Substitutions in a nanobody against NifX

The target was the nitrogen fixation protein NifX from Caenispirillum bisanense.

Target sequence: MKIALATQDCTRVDAHFGWAAHFMLYDVTPDGARFLRLVRFRGPLAADGDASKLAPKLRALRGCRLVLASAVGLEARAHLRRMDVEPVTALAGAPVDAALGALRDTLRRRPPPWLRRALQSERRRPPP

Starting nanobody, numbered sequentially along the chain: QVQLQESGGGLVQAGGSLRLSCAASGQTSSLDNMGWFRQAPGKEREFVALISLSSGNAYYADSVQGRFTISRDNAETTVYLQMNSLKPEDTAVYYCAALEGLPFTRPDGTVYWGQGTQVTVSS

Predicted starting complex, target first:
Amino acid sequence: MKIALATQDCTRVDAHFGWAAHFMLYDVTPDGARFLRLVRFRGPLAADGDASKLAPKLRALRGCRLVLASAVGLEARAHLRRMDVEPVTALAGAPVDAALGALRDTLRRRPPPWLRRALQSERRRPPP
Amino acid sequence: QVQLQESGGGLVQAGGSLRLSCAASGQTSSLDNMGWFRQAPGKEREFVALISLSSGNAYYADSVQGRFTISRDNAETTVYLQMNSLKPEDTAVYYCAALEGLPFTRPDGTVYWGQGTQVTVSS
């Protein structure tokens, strides 16, 4: 499962989605979490929330299932739902390792239906 | 659907120890994680520790790593925070939190909070 963490300093889930300085991208499975890349956002962070200012953040989330942030505004939530990306704020302020650990353990216990389907598809794929 | 009861707070001298408890009742089978947050006067609530109820894996804030230990008793859905080598900076109201599932509801509705217990560390 590909996820993003909205961070200011890459140590905690401490950024509002709309003005996050960084997204840290991970592939999280029941067996582990793998760092994929860091995405940095430049320029002034604006509160107007329209698509032209959200577009780089929404583009960075292609293929993600979750985005963890300290807060997510209503307009951003609408865009994320259309992309099938779930915004998560329950772990606001948690260290990155704590957030990844909690996600891993929950996926082991309660994989969502779309993840169960994805795991079934991966078993049927030939190895690269 | 989940109720949290904290206990074990109090006044202690620097270098001392306290053990906090949090018992969960109600629909506890839906809980995936439990943990502790704290809030000092004039500050935002901050993360302290989290434990997975399924795996027992524990996670800590850097400021408490090596001094605090979170543990669980899944038979009663209870978590404990053993706080050793307490410092005046640890003075806060400590809140138990219980997390239900991923995703992780709108708008944070899957986090259950206790009423808080005061911990005061005197020098």

All structures and outcomes here were computed predictions, and none was tested by experiment.

We begin with N33->H in the binder's CDR1, where asparagine rested against target A102. The substitution was predicted to be beneficial, and this variant became the working design. Histidine kept that contact, while binder D32 gained a hydrogen bond to target T106 and binder S55 lost one to target D105. The larger ring may have reseated the loop.

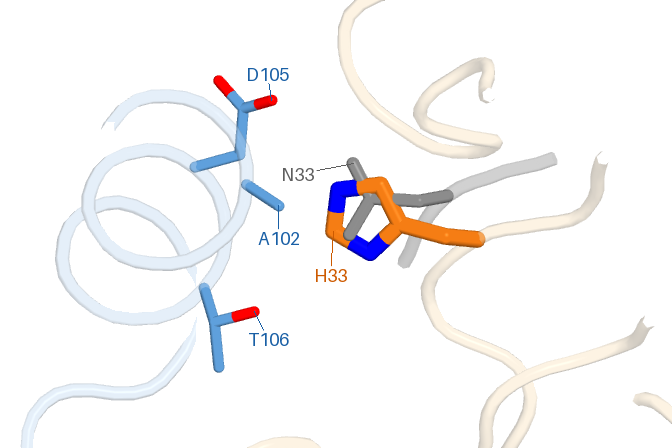
N33->H beside target A102, D105 and T106, with the old side chain gray, the new one orange and target residues blue. In every panel, a dashed line is a polar contact in that particular model; only those that persist from model to model count as bonds in the text.

In CDR3, L102->R and F104->Y replaced a leucine that grazed target V88 and T106 and a phenylalanine lying against target L103 and P112. Predicted binding was far weaker, and both were dropped. No reliable pose emerged. A charge on this largely nonpolar surface may have been costly, though the arginine was not tested alone.

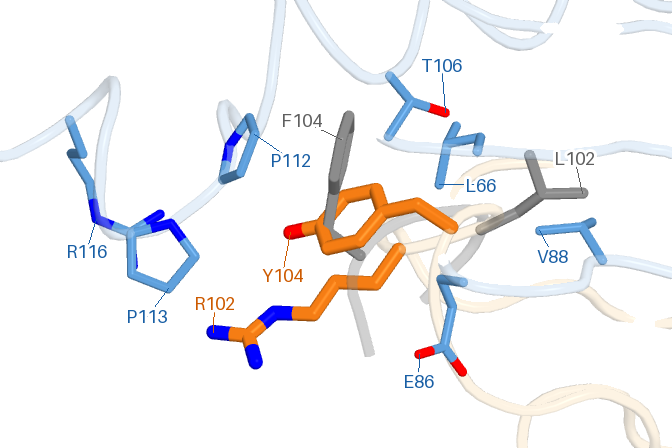
L102->R and F104->Y near target V88, T106 and P112.

CDR2 received N57->R and Y59->M. Both old residues hydrogen-bonded to target D105, and the tyrosine also covered target A98 and G101. This variant was much less likely to bind, by the model, and was discarded. Its placement was uncertain, plausibly because it gave up two polar partners and a flat ring at once.

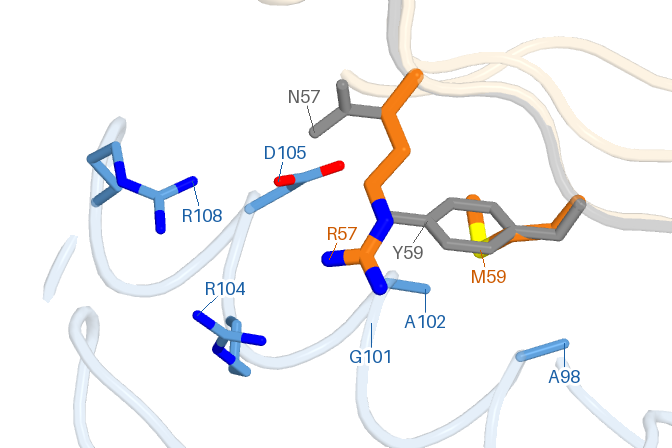
N57->R and Y59->M near target A98, G101 and D105.

Also in CDR2, L50->Y and N57->Y changed a leucine that brushed target L91 and A102 and the asparagine bonded to target D105. Predicted affinity was far lower, so the working design stood. There was no dependable pose to inspect, but two bulky rings may have crowded the target helix.

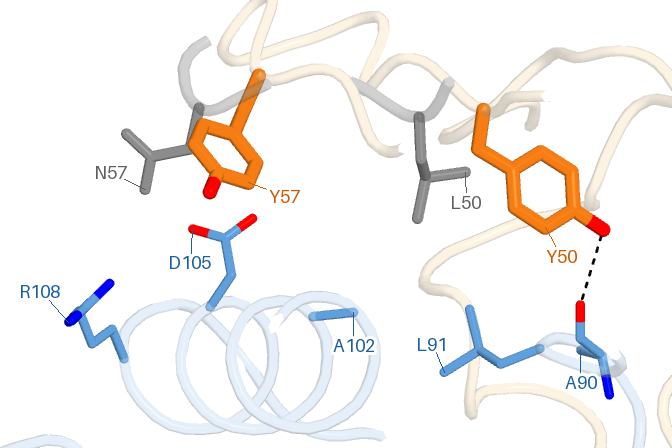
L50->Y and N57->Y near target L91, A102 and D105.

The next variant paired S52->K in CDR2, where serine sat against target D105, with F104->Y, at the ring touching target L103 and P112. The pair was predicted to be strongly deleterious and was left behind. The binder could not be placed reliably. Lysine can pair with aspartate, but perhaps lacked room here.

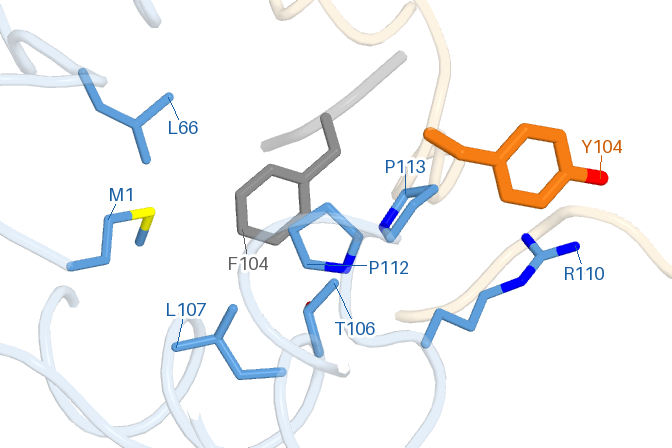
F104->Y overlaid on the earlier design's pose, near target L107, R110 and P112.

N57->S alone shortened the CDR2 side chain that bonded to target D105. Predicted binding was weaker, and asparagine stayed. Serine made no lasting contact, and binder Y59 lost its hydrogen bonds to target G101 and D105, although binder S52 gained one to D105. Asparagine's reach probably supported a small polar network.

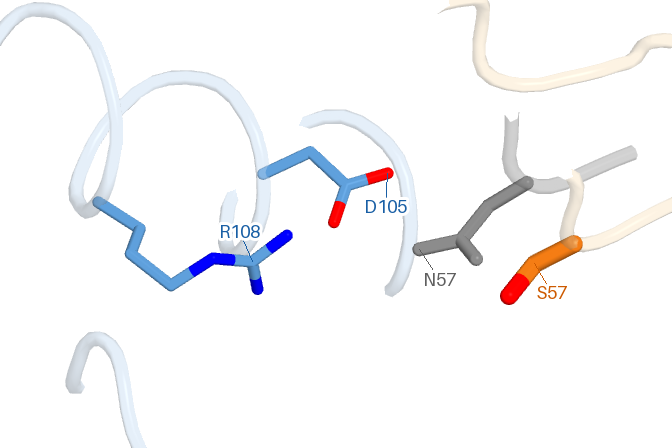
N57->S near target D105 and R108.

Then came S54->K in CDR2 with F104->D and D108->Y in CDR3. The serine had touched target R109, the phenylalanine had met target L103 and P112, and the aspartate had formed a salt bridge with target R77. Predicted affinity fell sharply, and none was kept. No trustworthy pose remained. Charge repulsion, lost nonpolar packing and a broken salt bridge were all possible causes.

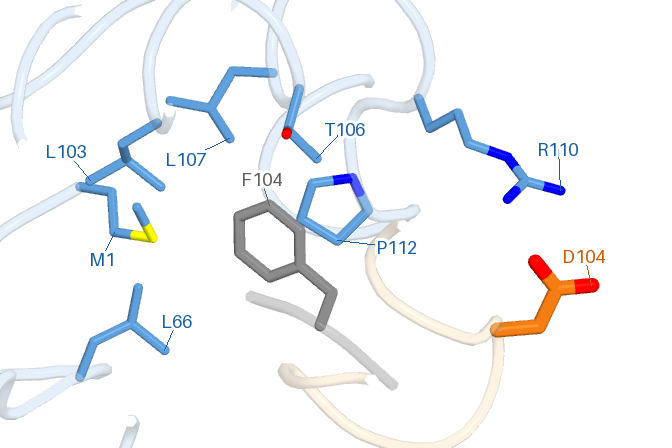
F104->D overlaid on the earlier design's pose, near target L66, L103 and P112.

D32->Y, Y59->W and P103->I changed one residue in each CDR. The aspartate had bonded to target T106, the tyrosine had engaged target A98, G101 and D105, and the proline had touched target L66. Predicted binding was stronger, and all three joined the working design. Y32 lay against target T106 and R109, W59 spanned target D97, A98 and G101, and I103 reached target L103 as well as L66. Binder H33 and S52 replaced N57 and the old tyrosine in bonding to target D105. Broader packing likely helped, though no single substitution could be credited.

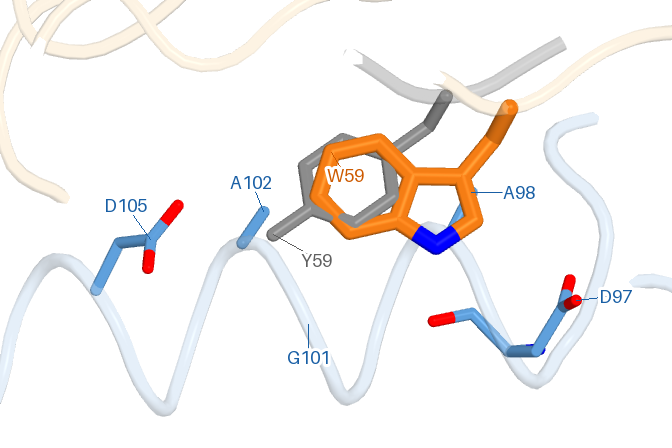
Y59->W near target D97, A98 and G101.

S29->G removed a CDR1 side chain at a position only skimming target R109. It was predicted to be neutral, and serine was retained. Glycine had no persistent contact, suggesting that this side chain contributed little.

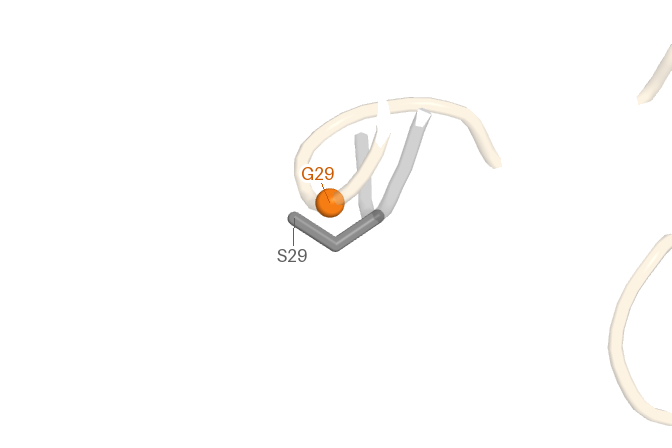
S29->G, with no target residue close enough to be drawn.

Another variant combined S52->Y, W59->F and F104->D. The serine had bonded to target D105, the tryptophan had covered target D97, A98 and G101, and the phenylalanine by now just grazed target E86. The model made binding much less likely, and the set was rejected. No pose was convincing. Crowding at binder position 52, a smaller ring at 59 or charge at 104 could each have contributed.

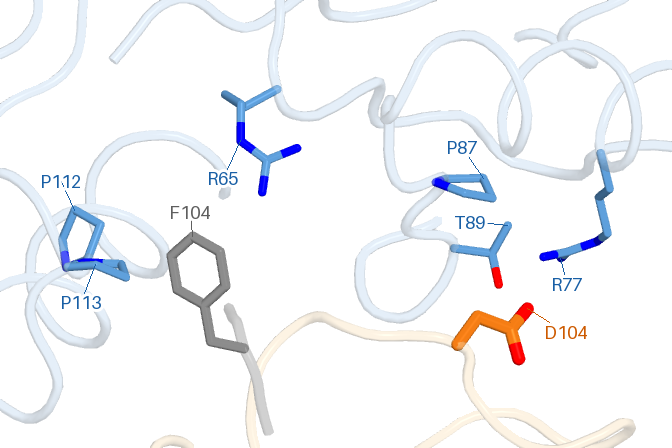
F104->D overlaid on the earlier design's pose, near target P87, P112 and P113.

Y32->D, I103->D and V111->F altered the CDR1 tyrosine on target T106 and R109, the CDR3 isoleucine on target L66 and L103, and the CDR3 valine on target A90. Together they were predicted to be highly deleterious and were not adopted. The binder found no settled position. Aspartate facing two leucines was a likely liability, since burying a charge is costly.

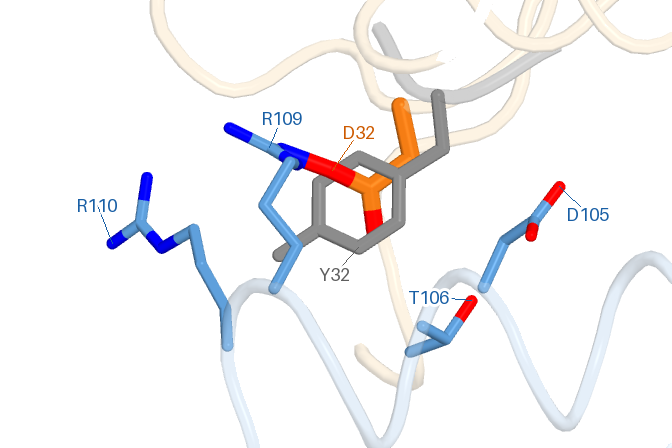
Y32->D near target T106, R109 and R110.

With Y32->R and S54->K, both old residues had leaned on target R109, and the tyrosine on T106 too. Predicted affinity was much lower, leaving the working design unchanged. Both new side chains still touched target R109, but R32 brought a like charge close to it, and binder L31 lost its backbone hydrogen bond there. Repulsion was the likely problem.

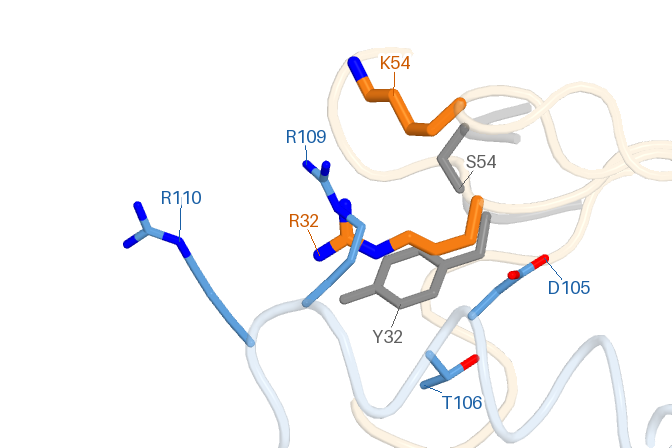
Y32->R and S54->K near target T106, R109 and R110.

Back in CDR3, F104->Y and T105->A changed the ring brushing target E86 and a threonine with no regular contact. Predicted binding was about the same, and neither was carried forward. Y104 hydrogen-bonded to the backbone of target R110, while A105 remained unengaged. Tyrosine thus seemed tolerable, casting suspicion on its earlier companions, L102->R and S52->K, although the working design had since changed.

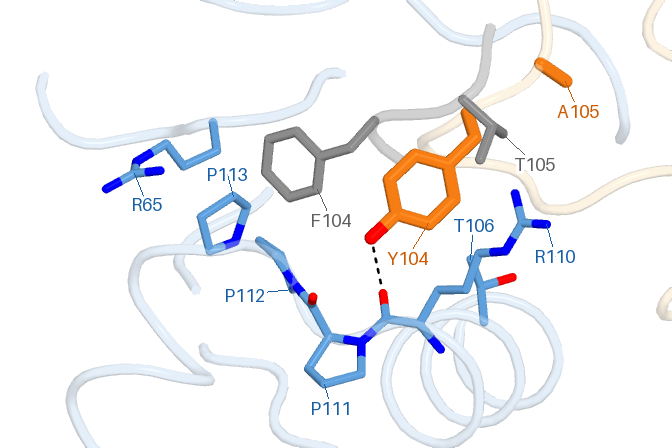
F104->Y and T105->A near target R110, P112 and P113.

Y32->S and W59->Y replaced the ring on target T106 and R109 and the ring across target D97, A98 and G101. This variant was far less likely to bind, by the model, and was set aside. S32 held no stable contact, and Y59 did not reach target D97. Binder L31 also lost its bond to target R109, and binder L99 its packing against target L91. Large rings at one or both positions probably steadied the wider interface.

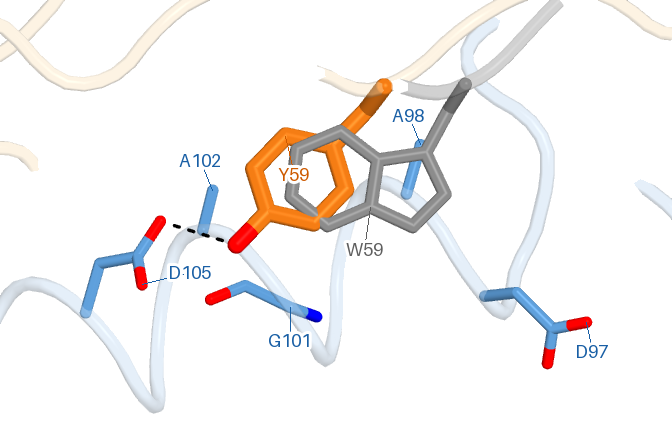
W59->Y near target D97, A98 and G101.

G101->S and D108->E involved two lightly engaged CDR3 residues, the glycine near target T106 and the aspartate near target P87 and T89. Predicted affinity was higher, and both entered the working design. S101 still only grazed target T106, E108 had no consistent partner, and binder S55 regained a hydrogen bond to target D105. The local contacts did not explain the gain.

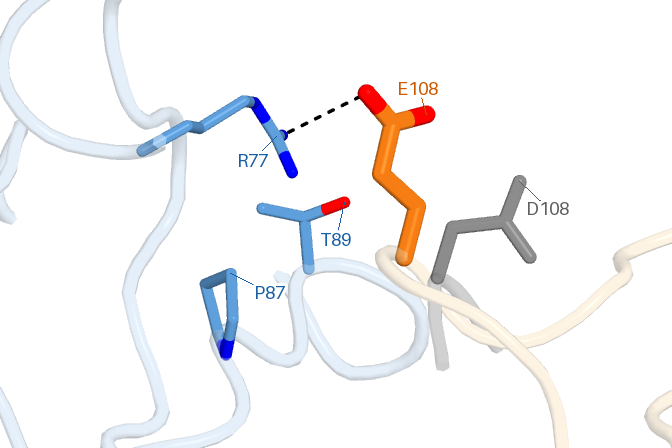
D108->E near target R77, P87 and T89.

S52->G and S55->Y replaced two CDR2 serines that both bonded to target D105. The pair was predicted to be beneficial and was kept. G52 scarcely met the target, but Y55 lay along target D105, R108 and R109 and hydrogen-bonded to the backbone of both arginines. Binder S54 gained a bond to target R109, and binder N57 one to target D105. Glycine may have let the loop settle while tyrosine extended the interface, though their effects were not separated.

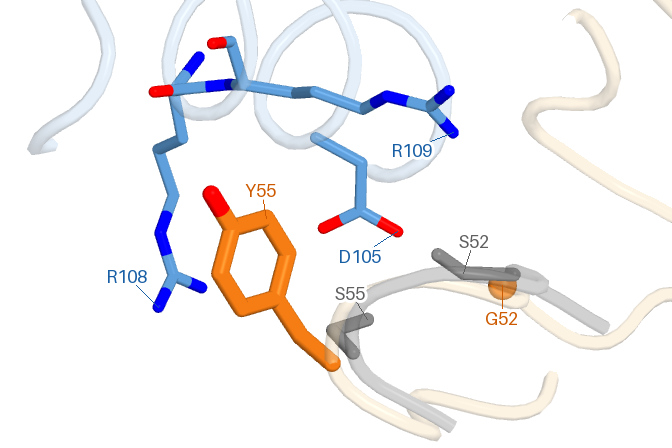
S52->G and S55->Y near target D105, R108 and R109.

That variant was the best overall, with far stronger predicted binding than the start and a confidently modelled interface. It carried D32->Y, N33->H, S52->G, S55->Y, Y59->W, G101->S, P103->I and D108->E.

Final sequence: QVQLQESGGGLVQAGGSLRLSCAASGQTSSLYHMGWFRQAPGKEREFVALIGLSYGNAWYADSVQGRFTISRDNAETTVYLQMNSLKPEDTAVYYCAALESLIFTRPEGTVYWGQGTQVTVSS

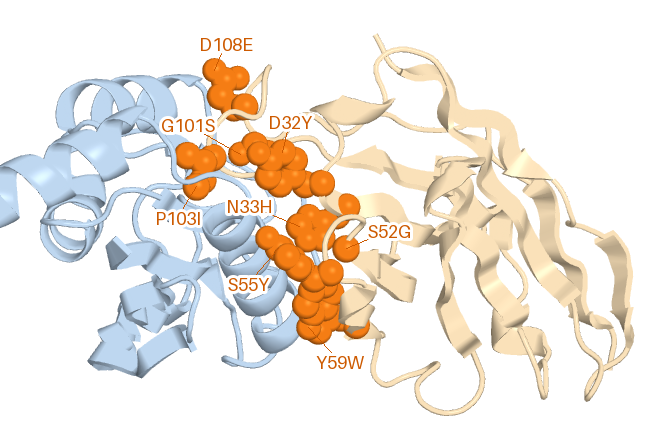
The whole final complex, with the target pale blue, the binder pale orange and side chains that differ from the start as orange spheres.

So what did this target want? Along its helix from D97 to R109, the predictions favored large aromatic side chains at binder positions 32, 55 and 59. They also favored hydrogen-bond partners for target D105, supplied by binder H33 and N57, and a small residue at 52. Target R109 was held by binder S54 and by backbone bonds from S29 and L31.

In CDR3, the predictions favored nonpolar side chains at 99, 102, 103 and 111, against a target surface including A90, L91, L103 and W114. An aromatic ring at binder 104 sat by target P112 and P113, and binder E108 ended in a salt bridge with target R77. The predictions disfavored positive charge near target R109, charged residues at binder 102 to 104, bulk at 52 and smaller side chains at 32, 57 and 59, though most of those warnings came from substitutions made in combination.